# Side-chain chemistry of a minibinder against an Acinetobacter nucleotidyltransferase

The site on this Acinetobacter nucleotidyltransferase family protein posed a mixed chemical problem. Acidic and basic side chains lay close to aromatic rings, aliphatic patches and exposed backbone, so a binder had to cover nonpolar surface while finding partners for the polar groups it buried. All structures and binding outcomes here were computed, not measured.

Target sequence: MHQPQKINENLERIIRSHTELLEILEYLSEIQPQAYVCAGIIRNLVWSYLHGQNYVLKRTEVDVIFYDADDLNQVHAQYLSQQLSQRFPKIEWDVTNQAFVHQWYRLESGECIEPLHSIVEALSLWPETATAIAVHLLKNGHLDVIAPFGLTDLFGLKLRWNNALVSHEIFMQRVNSKKFLERWSNLKLIVDE

Starting binder, 82 residues: SKEEKIKEIKKARKVADDKAFKEMKEAMAENGLDGYVLDFALFLDSDNPSEELRILRKLKKAFRAKMTKIHQTANKLIEAVQ

Predicted complex (target, then binder):
Amino acid sequence: MHQPQKINENLERIIRSHTELLEILEYLSEIQPQAYVCAGIIRNLVWSYLHGQNYVLKRTEVDVIFYDADDLNQVHAQYLSQQLSQRFPKIEWDVTNQAFVHQWYRLESGECIEPLHSIVEALSLWPETATAIAVHLLKNGHLDVIAPFGLTDLFGLKLRWNNALVSHEIFMQRVNSKKFLERWSNLKLIVDE
Amino acid sequence: SKEEKIKEIKKARKVADDKAFKEMKEAMAENGLDGYVLDFALFLDSDNPSEELRILRKLKKAFRAKMTKIHQTANKLIEAVQ
Repeated sequence: MHQPQKINENLERIIRSHTELLEILEYLSEIQPQAYVCAGIIRNLVWSYLHGQNYVLKRTEVDVIFYDADDLNQVHAQYLSQQLSQRFPKIEWDVTNQAFVHQWYRLESGECIEPLHSIVEALSLWPETATAIAVHLLKNGHLDVIAPFGLTDLFGLKLRWNNALVSHEIFMQRVNSKKFLERWSNLKLIVDE
Repeated sequence: SKEEKIKEIKKARKVADDKAFKEMKEAMAENGLDGYVLDFALFLDSDNPSEELRILRKLKKAFRAKMTKIHQTANKLIEAVQ
């Protein structure tokens, strides 16, 4: 019998093979259905898998995002961070309500950014296209995936600058400090603008 | 007027924001992190980070908490005027 998976079948299979990330997603779906695991943990898992590496969460910062413009005092972000830390105390949680990123995000010039209006808009500003991915486990067992640039660069091993917010200098500083090209030798640094 | 009072609250918020930003940059320099552009510091995601990047993550979290408190305080003052 053939049951076509949603467009994210490969991502779902890779995530489900990672026991600890699956436990995180299951817990998050129970306590905060509007929140997503995003960014580095997903990129690192997929690139590690594609290089035959065993990805282990070790002093890893796991990014969790949601969007709630009504939570002016950040009570939901604080509560979610506490719950995650109690359940998974060995993980460094970074929980961020995207509705209020403009309050603390400063460009090097000292300028603030404009308020964001959605998770999709927030992800559209992130430094690498392959990093701009968020996932949430649905009750039906499938992933809800938000990826404004799609999954093509992620699975294509393309390290591509997103020029929507950060300069090329910041992008390259991330590439070098995180050692992307050393860690994943098959990555292709995209030099086109 | 209400509008004038709100403008003064936003001005004080801006002063506190700028002071916190300056303190963040000074803390980065004190920790030998002034080679990082601050924008990178605020978007740091980490996987088995070096001690240097762990310090940066800690400074990032402290800065965000301080900015959140500054804005919460200003919001309460603006609400009280309205």

In the starting model, the binder's helix 2 lay against target Tyr105 and Ile170, and the following loop reached a group of basic side chains. Helix 3 ran past target Glu61, Asp94 and Trp104, while helix 1 met target Arg106. Each mutant was built on and compared with the template, meaning the best design up to that point.

## 1. D39Q

D39Q came out ahead in the prediction. In helix 2, the binder's Asp39 had hydrogen-bonded to target Tyr105 and rested against Ile170. Gln39 kept these contacts, reached target Leu107 and added backbone hydrogen bonding with Glu108. A longer, neutral amide probably suited this loop better than a carboxylate near a glutamate. The mutant became the template.

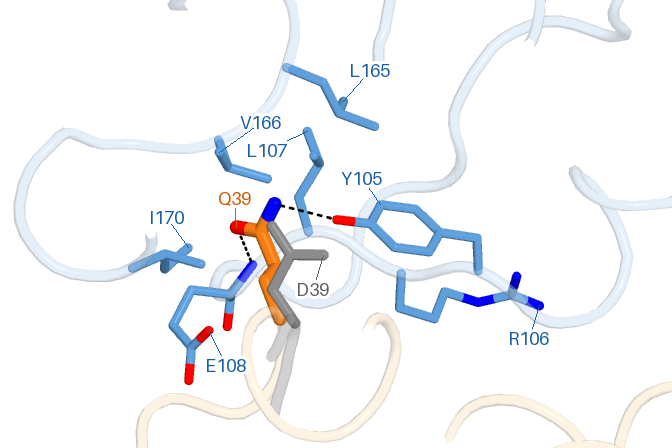
D39Q, with the old side chain in gray, the new one in orange, and target residues including Tyr105, Leu107 and Glu108 in blue. Here and below, any dashes link polar atoms that lie close in one sampled model; the text follows the consensus of the predictions, so the two can differ.

## 2. Q39F

Computed binding went down with Q39F. The ring lay against target Tyr105, Val166 and Ile170, but the glutamine's hydrogen bonds to Tyr105 and Glu108 were gone. Nonpolar contact apparently could not replace them, and Gln39 stayed.

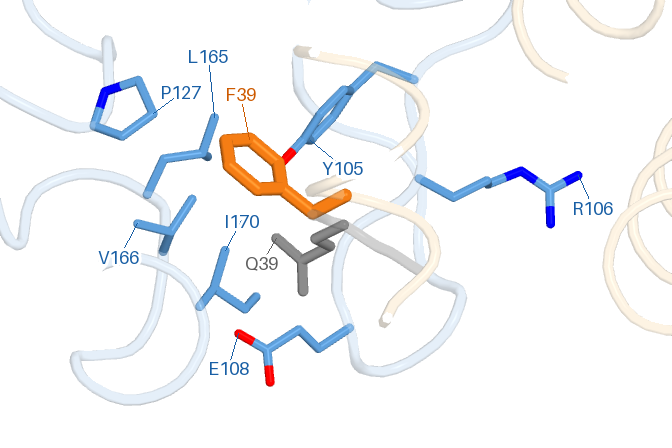
Q39F among target Tyr105, Glu108, Val166 and Ile170.

## 3. L42K + Q72Y

L42K + Q72Y produced a large predicted loss. In the template, Leu42 of helix 2 had leaned on target Tyr105, and Gln72 of helix 3 had bonded to the backbone of target Asn73. The mutant could not be placed reliably, leaving its contacts unknown. Burying a lysine charge or crowding in a tyrosine could have been responsible, but neither mutation was tested alone.

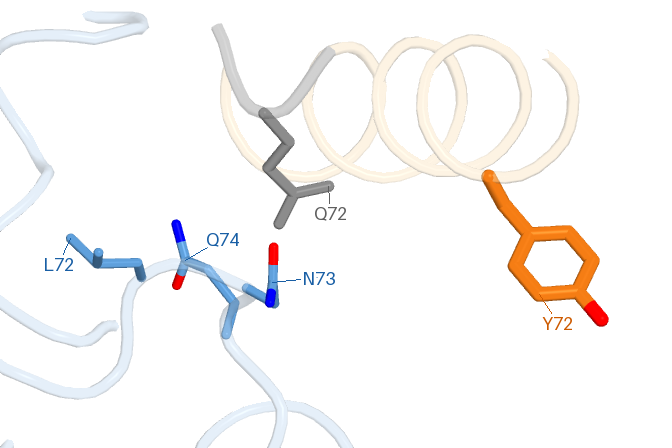
Q72Y laid onto the template's pose, near target Leu72, Asn73 and Gln74.

## 4. F40Q

F40Q ranked about level with the template. The binder's Phe40, in helix 2, had covered Gln173, Arg174 and Ser177 on a target helix. Gln40 still lay along Arg174 and made a hydrogen bond to Ser177, which suggested an even trade of packing for polar contact. Phe40 was retained.

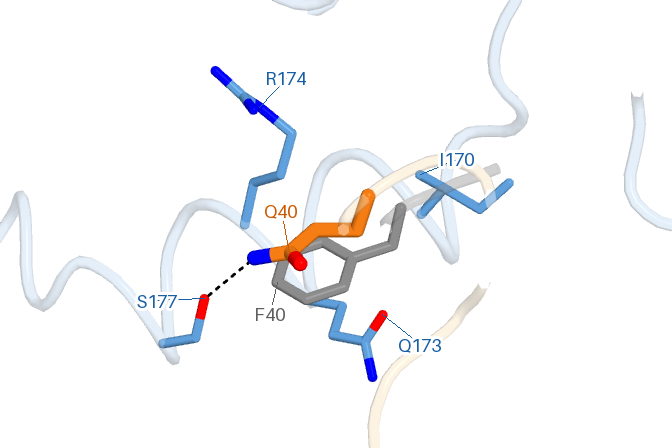
F40Q beside target Gln173, Arg174 and Ser177.

## 5. V37S

V37S was superior by the score. In the loop before helix 2, Val37 had touched target Glu108 and Ile170 and bonded through its backbone to Gln173. Ser37 kept the Ile170 and Gln173 contacts and added side-chain hydrogen bonds to Glu108 and Gln173. Nearby, the binder's Gln39 gained a bond to the backbone of target Leu165. A small hydroxyl plausibly fitted this polar edge better than a branched hydrocarbon, and V37S joined D39Q in the template.

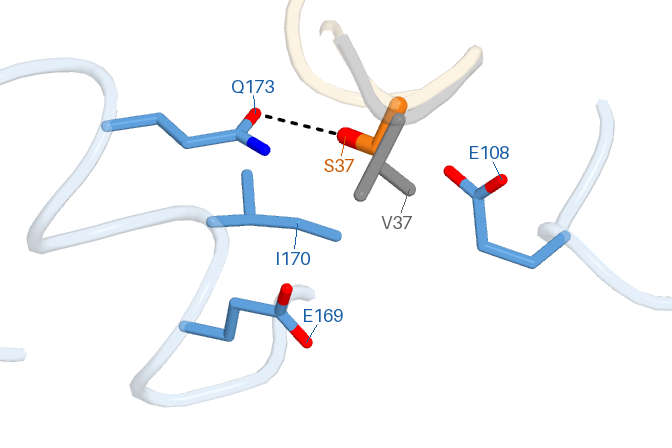
V37S with target Glu108, Ile170 and Gln173.

## 6. Y36Q

Y36Q ranked lower and was dropped. At this binder loop position, tyrosine and glutamine alike only grazed target Gln173, so direct contacts did not explain the result. The effect may have been indirect, since binder Ser37 lost its backbone bond to target Gln173 and binder Gln39 lost its packing against target Tyr105.

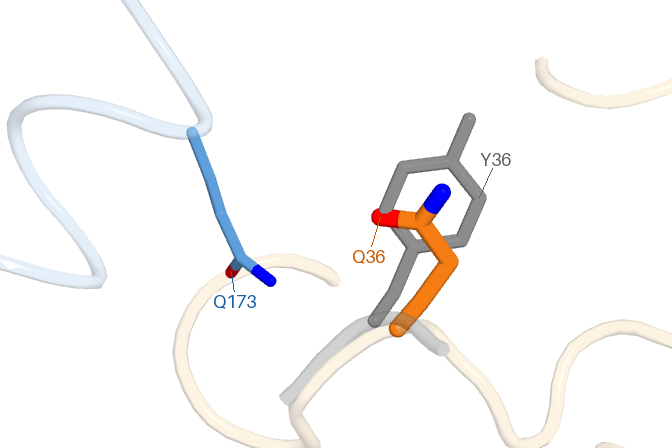
Y36Q next to target Gln173.

## 7. F21V

F21V left computed binding essentially unchanged. Phe21 in helix 1 had rested on target Arg106 and Gly110, whereas the shorter valine scarcely reached Arg106. Binder Ser37 also lost its bonds to target Gln173, suggesting that neither they nor the ring were indispensable. The template kept Phe21.

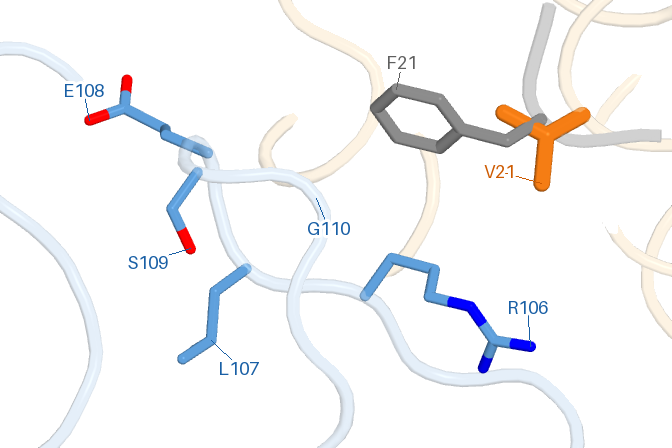
F21V facing the target stretch from Arg106 to Gly110.

## 8. F40A + L44A

F40A + L44A came out behind in the prediction. Ala40 gave up the ring's packing against target Gln173, Arg174 and Ser177, while binder loop position 44 had little target contact with either side chain. Binder Gln39 also lost a bond to the backbone of target Glu108. Uncovering the target helix was a plausible cause, although the paired mutations could not be separated. Neither was kept.

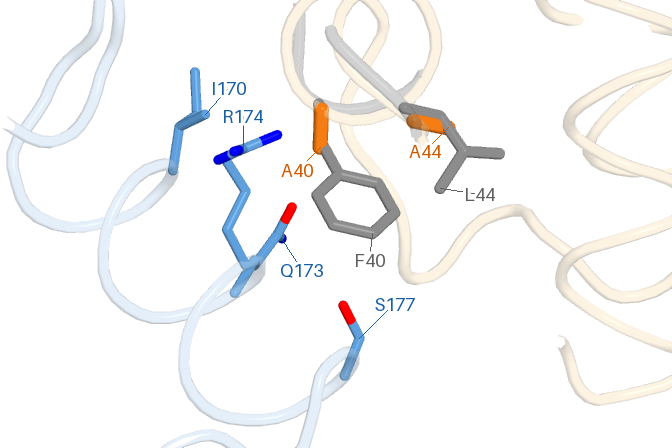
F40A + L44A, shown with target Ile170, Gln173, Arg174 and Ser177.

## 9. H71S

With H71S, the ranking hardly moved. Histidine and serine at this helix 3 position both contacted target Gln103, so the imidazole seemed to offer little that a small polar group could not. His71 remained.

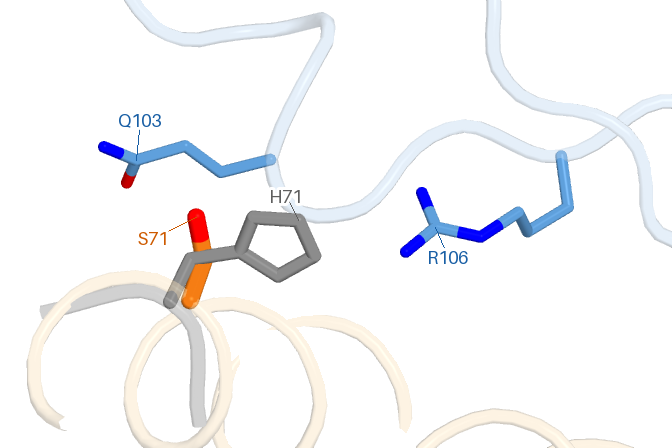
H71S near target Gln103 and Arg106.

## 10. Q39R

Q39R was far inferior by the score. Arginine preserved the hydrogen bonds to target Tyr105 and the Leu165 backbone, but lost the backbone bonding with Glu108 and the packing against Ile170. Binder Ser37 also slipped from target Ile170. No salt bridge to Glu108 appeared, and the longer, charged side chain probably fitted poorly where the amide had sat.

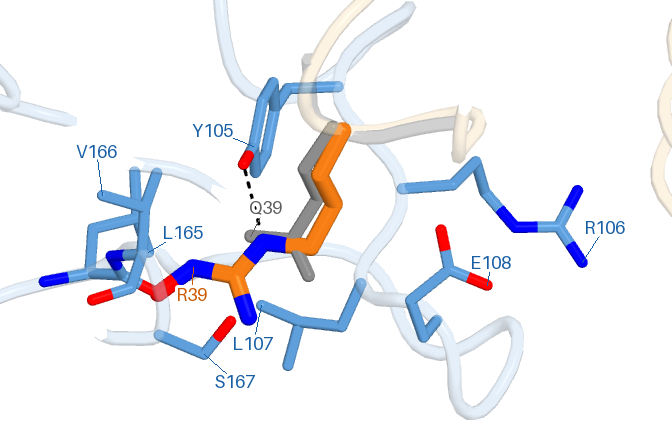
Q39R amid target Tyr105, Leu107, Glu108 and Leu165.

## 11. M67Q + H71Q

M67Q + H71Q brought neither a predicted gain nor a loss. In helix 3, Gln67 lay against target Trp104 as methionine had. Gln71 exchanged the histidine's contact with target Gln103 for hydrogen bonds to Gln74 and the Leu72 backbone. Those bonds may merely have replaced bonds to water, and the pair was not carried forward.

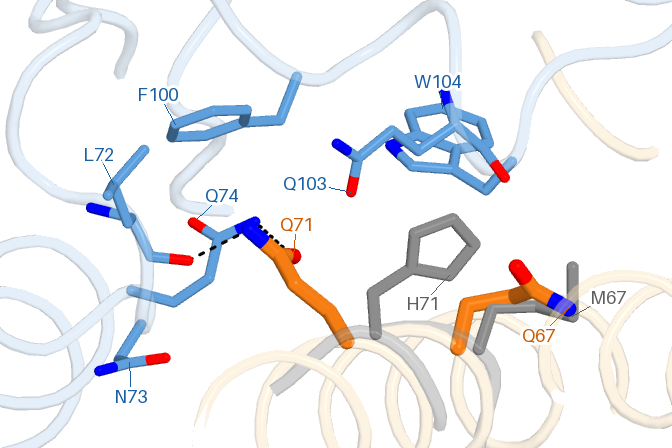
M67Q + H71Q, with the old binder laid onto the new pose, near target Leu72, Gln74, Gln103 and Trp104.

## 12. M67W

M67W scored much like the template. Where methionine had contacted target Trp104, the indole also reached Gln74, Phe100 and Gln103 and bonded to the Gln103 backbone. Other contacts shifted, with binder Phe21 leaving target Gly110 and binder Ser37 leaving target Ile170. These losses may have offset the broader footprint, and Met67 stayed.

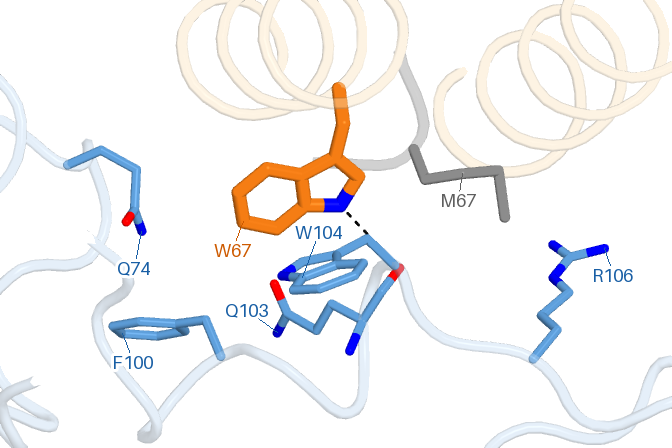
M67W against target Gln74, Phe100, Gln103 and Trp104.

## 13. D17E + F21V

Computed binding held steady with D17E + F21V. In helix 1, Glu17 maintained the aspartate's salt bridge to target Arg106, while Val21 had no lasting contact in place of the ring's packing against Arg106 and Gly110. This agreed with the tolerance of F21V alone. The template was unchanged.

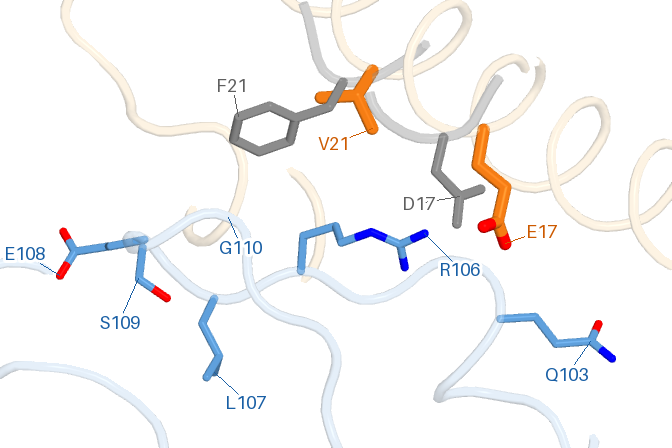
D17E + F21V alongside target Gln103, Arg106 and Gly110.

## 14. Q72T

Q72T made no clear difference to the ranking. In this template, Gln72 only skimmed the target loop from Leu72 to Gln74. Threonine settled against target Asn73, but this peripheral contact appeared to be worth little, and the mutation was not adopted.

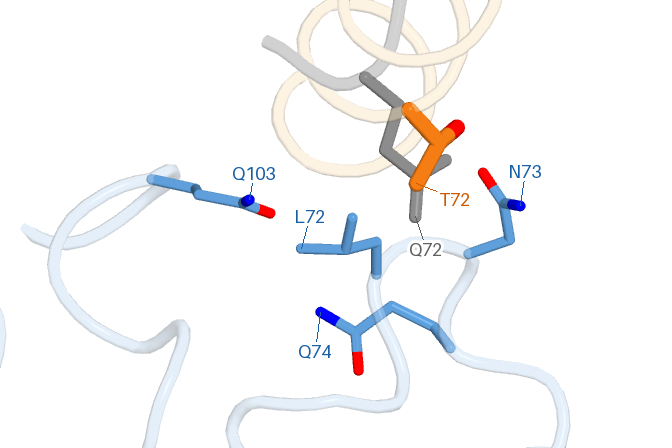
Q72T by target Leu72, Asn73 and Gln74.

## 15. Q39V + T68S

Q39V + T68S gave a predicted loss. Valine touched target Leu107, Glu108, Val166 and Ile170 but made none of the glutamine's hydrogen bonds. Binder position 68, in helix 3, stayed at the fringe of target Gln74, Gln103 and Trp104. The missing bonds were the likelier cause, given the other mutations at position 39, although T68S could not be excluded. Both were set aside.

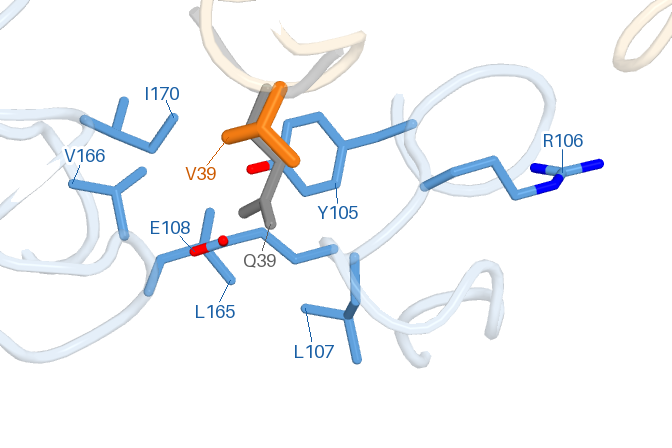
Q39V with target Tyr105, Leu107, Glu108, Val166 and Ile170.

## 16. F43M

F43M was on a par with the template in the prediction. Phe43 of helix 2 had nestled among target Tyr105, Trp126, Pro127, Leu165 and Val166. Methionine retained Tyr105, Pro127 and the backbone bond to Arg174. A flexible hydrophobic chain seemed adequate despite its narrower reach, but Phe43 was kept.

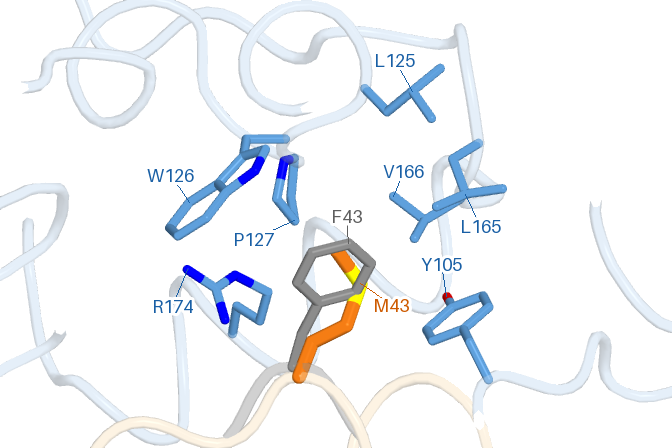
F43M surrounded by target Tyr105, Trp126, Pro127, Leu165 and Val166.

## 17. S46N + F63Y

Computed binding went up with S46N + F63Y. In the binder loop, Asn46 made the same backbone hydrogen bonds to target Glu61 as serine had. In helix 3, Phe63 had only brushed target Trp104, whereas Tyr63 packed against it and bonded to its backbone. Binder Arg57 also regained a salt bridge to target Glu61. The new hydroxyl offered a plausible explanation, but neither mutation was isolated, and both entered the template.

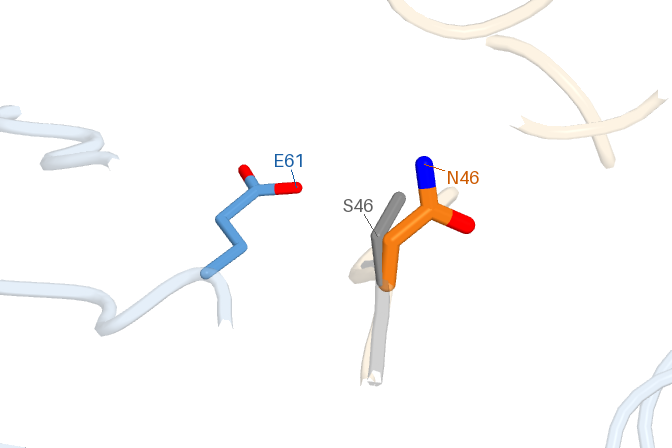
S46N beside target Glu61.

## 18. Q39R

On the updated template, Q39R again ranked far lower. This time arginine kept contact with target Ile170, along with the bonds to Tyr105 and Leu165, but it lost Leu107 and the backbone bonding with Glu108. The loss of that bonding in both arginine mutants supported the inference that it mattered.

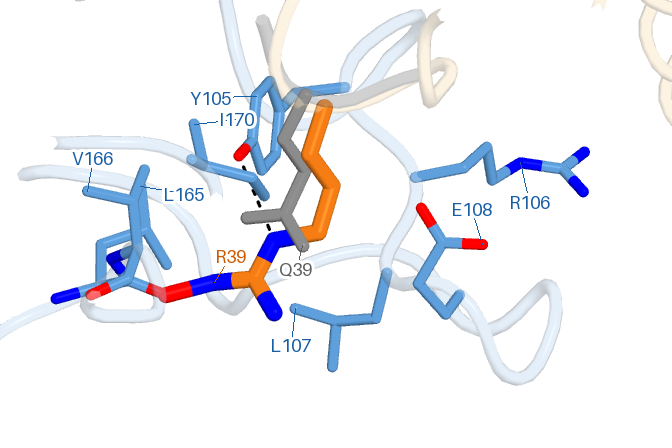
Q39R near target Tyr105, Glu108, Leu165 and Ile170.

## The final design

The best design overall was mutant 17, carrying V37S + D39Q + S46N + F63Y. It ranked far higher than the starting binder, and its interface was predicted with confidence.

Final sequence: SKEEKIKEIKKARKVADDKAFKEMKEAMAENGLDGYSLQFALFLDNDNPSEELRILRKLKKAYRAKMTKIHQTANKLIEAVQ

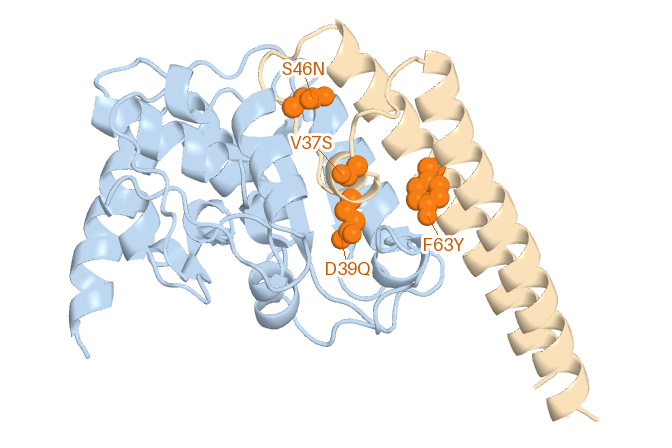
The final complex, with the target in pale blue, the binder in pale orange and the side chains that differ from the start as orange spheres.

## What the predictions favored

The clearest preference was for glutamine at binder position 39, a neutral amide linking target Tyr105 with the backbones of Glu108 and Leu165. The predictions also favored a small hydroxyl at position 37, and Asn46 together with Tyr63. In helix 2, position 43 accepted phenylalanine or methionine in a nonpolar pocket, and position 40 accepted phenylalanine or glutamine, both long enough to lie along target Arg174.

Complementary charges completed the modelled interface, although these positions were never varied. Binder Asp45 and Asp47 faced target Arg43, Arg174, Lys178 and Arg183, while binder Arg57, Lys60 and Arg64 faced target Glu61, Glu92 and Asp94. Binder positions 21, 67 and 71 tolerated the replacements tried, and extra contacts at 67 or 71 brought no predicted gain.

The predictions argued against aspartate, phenylalanine and especially arginine at position 39, and against Y36Q. They also disfavored the pairs Q39V + T68S, F40A + L44A and, strongly, L42K + Q72Y.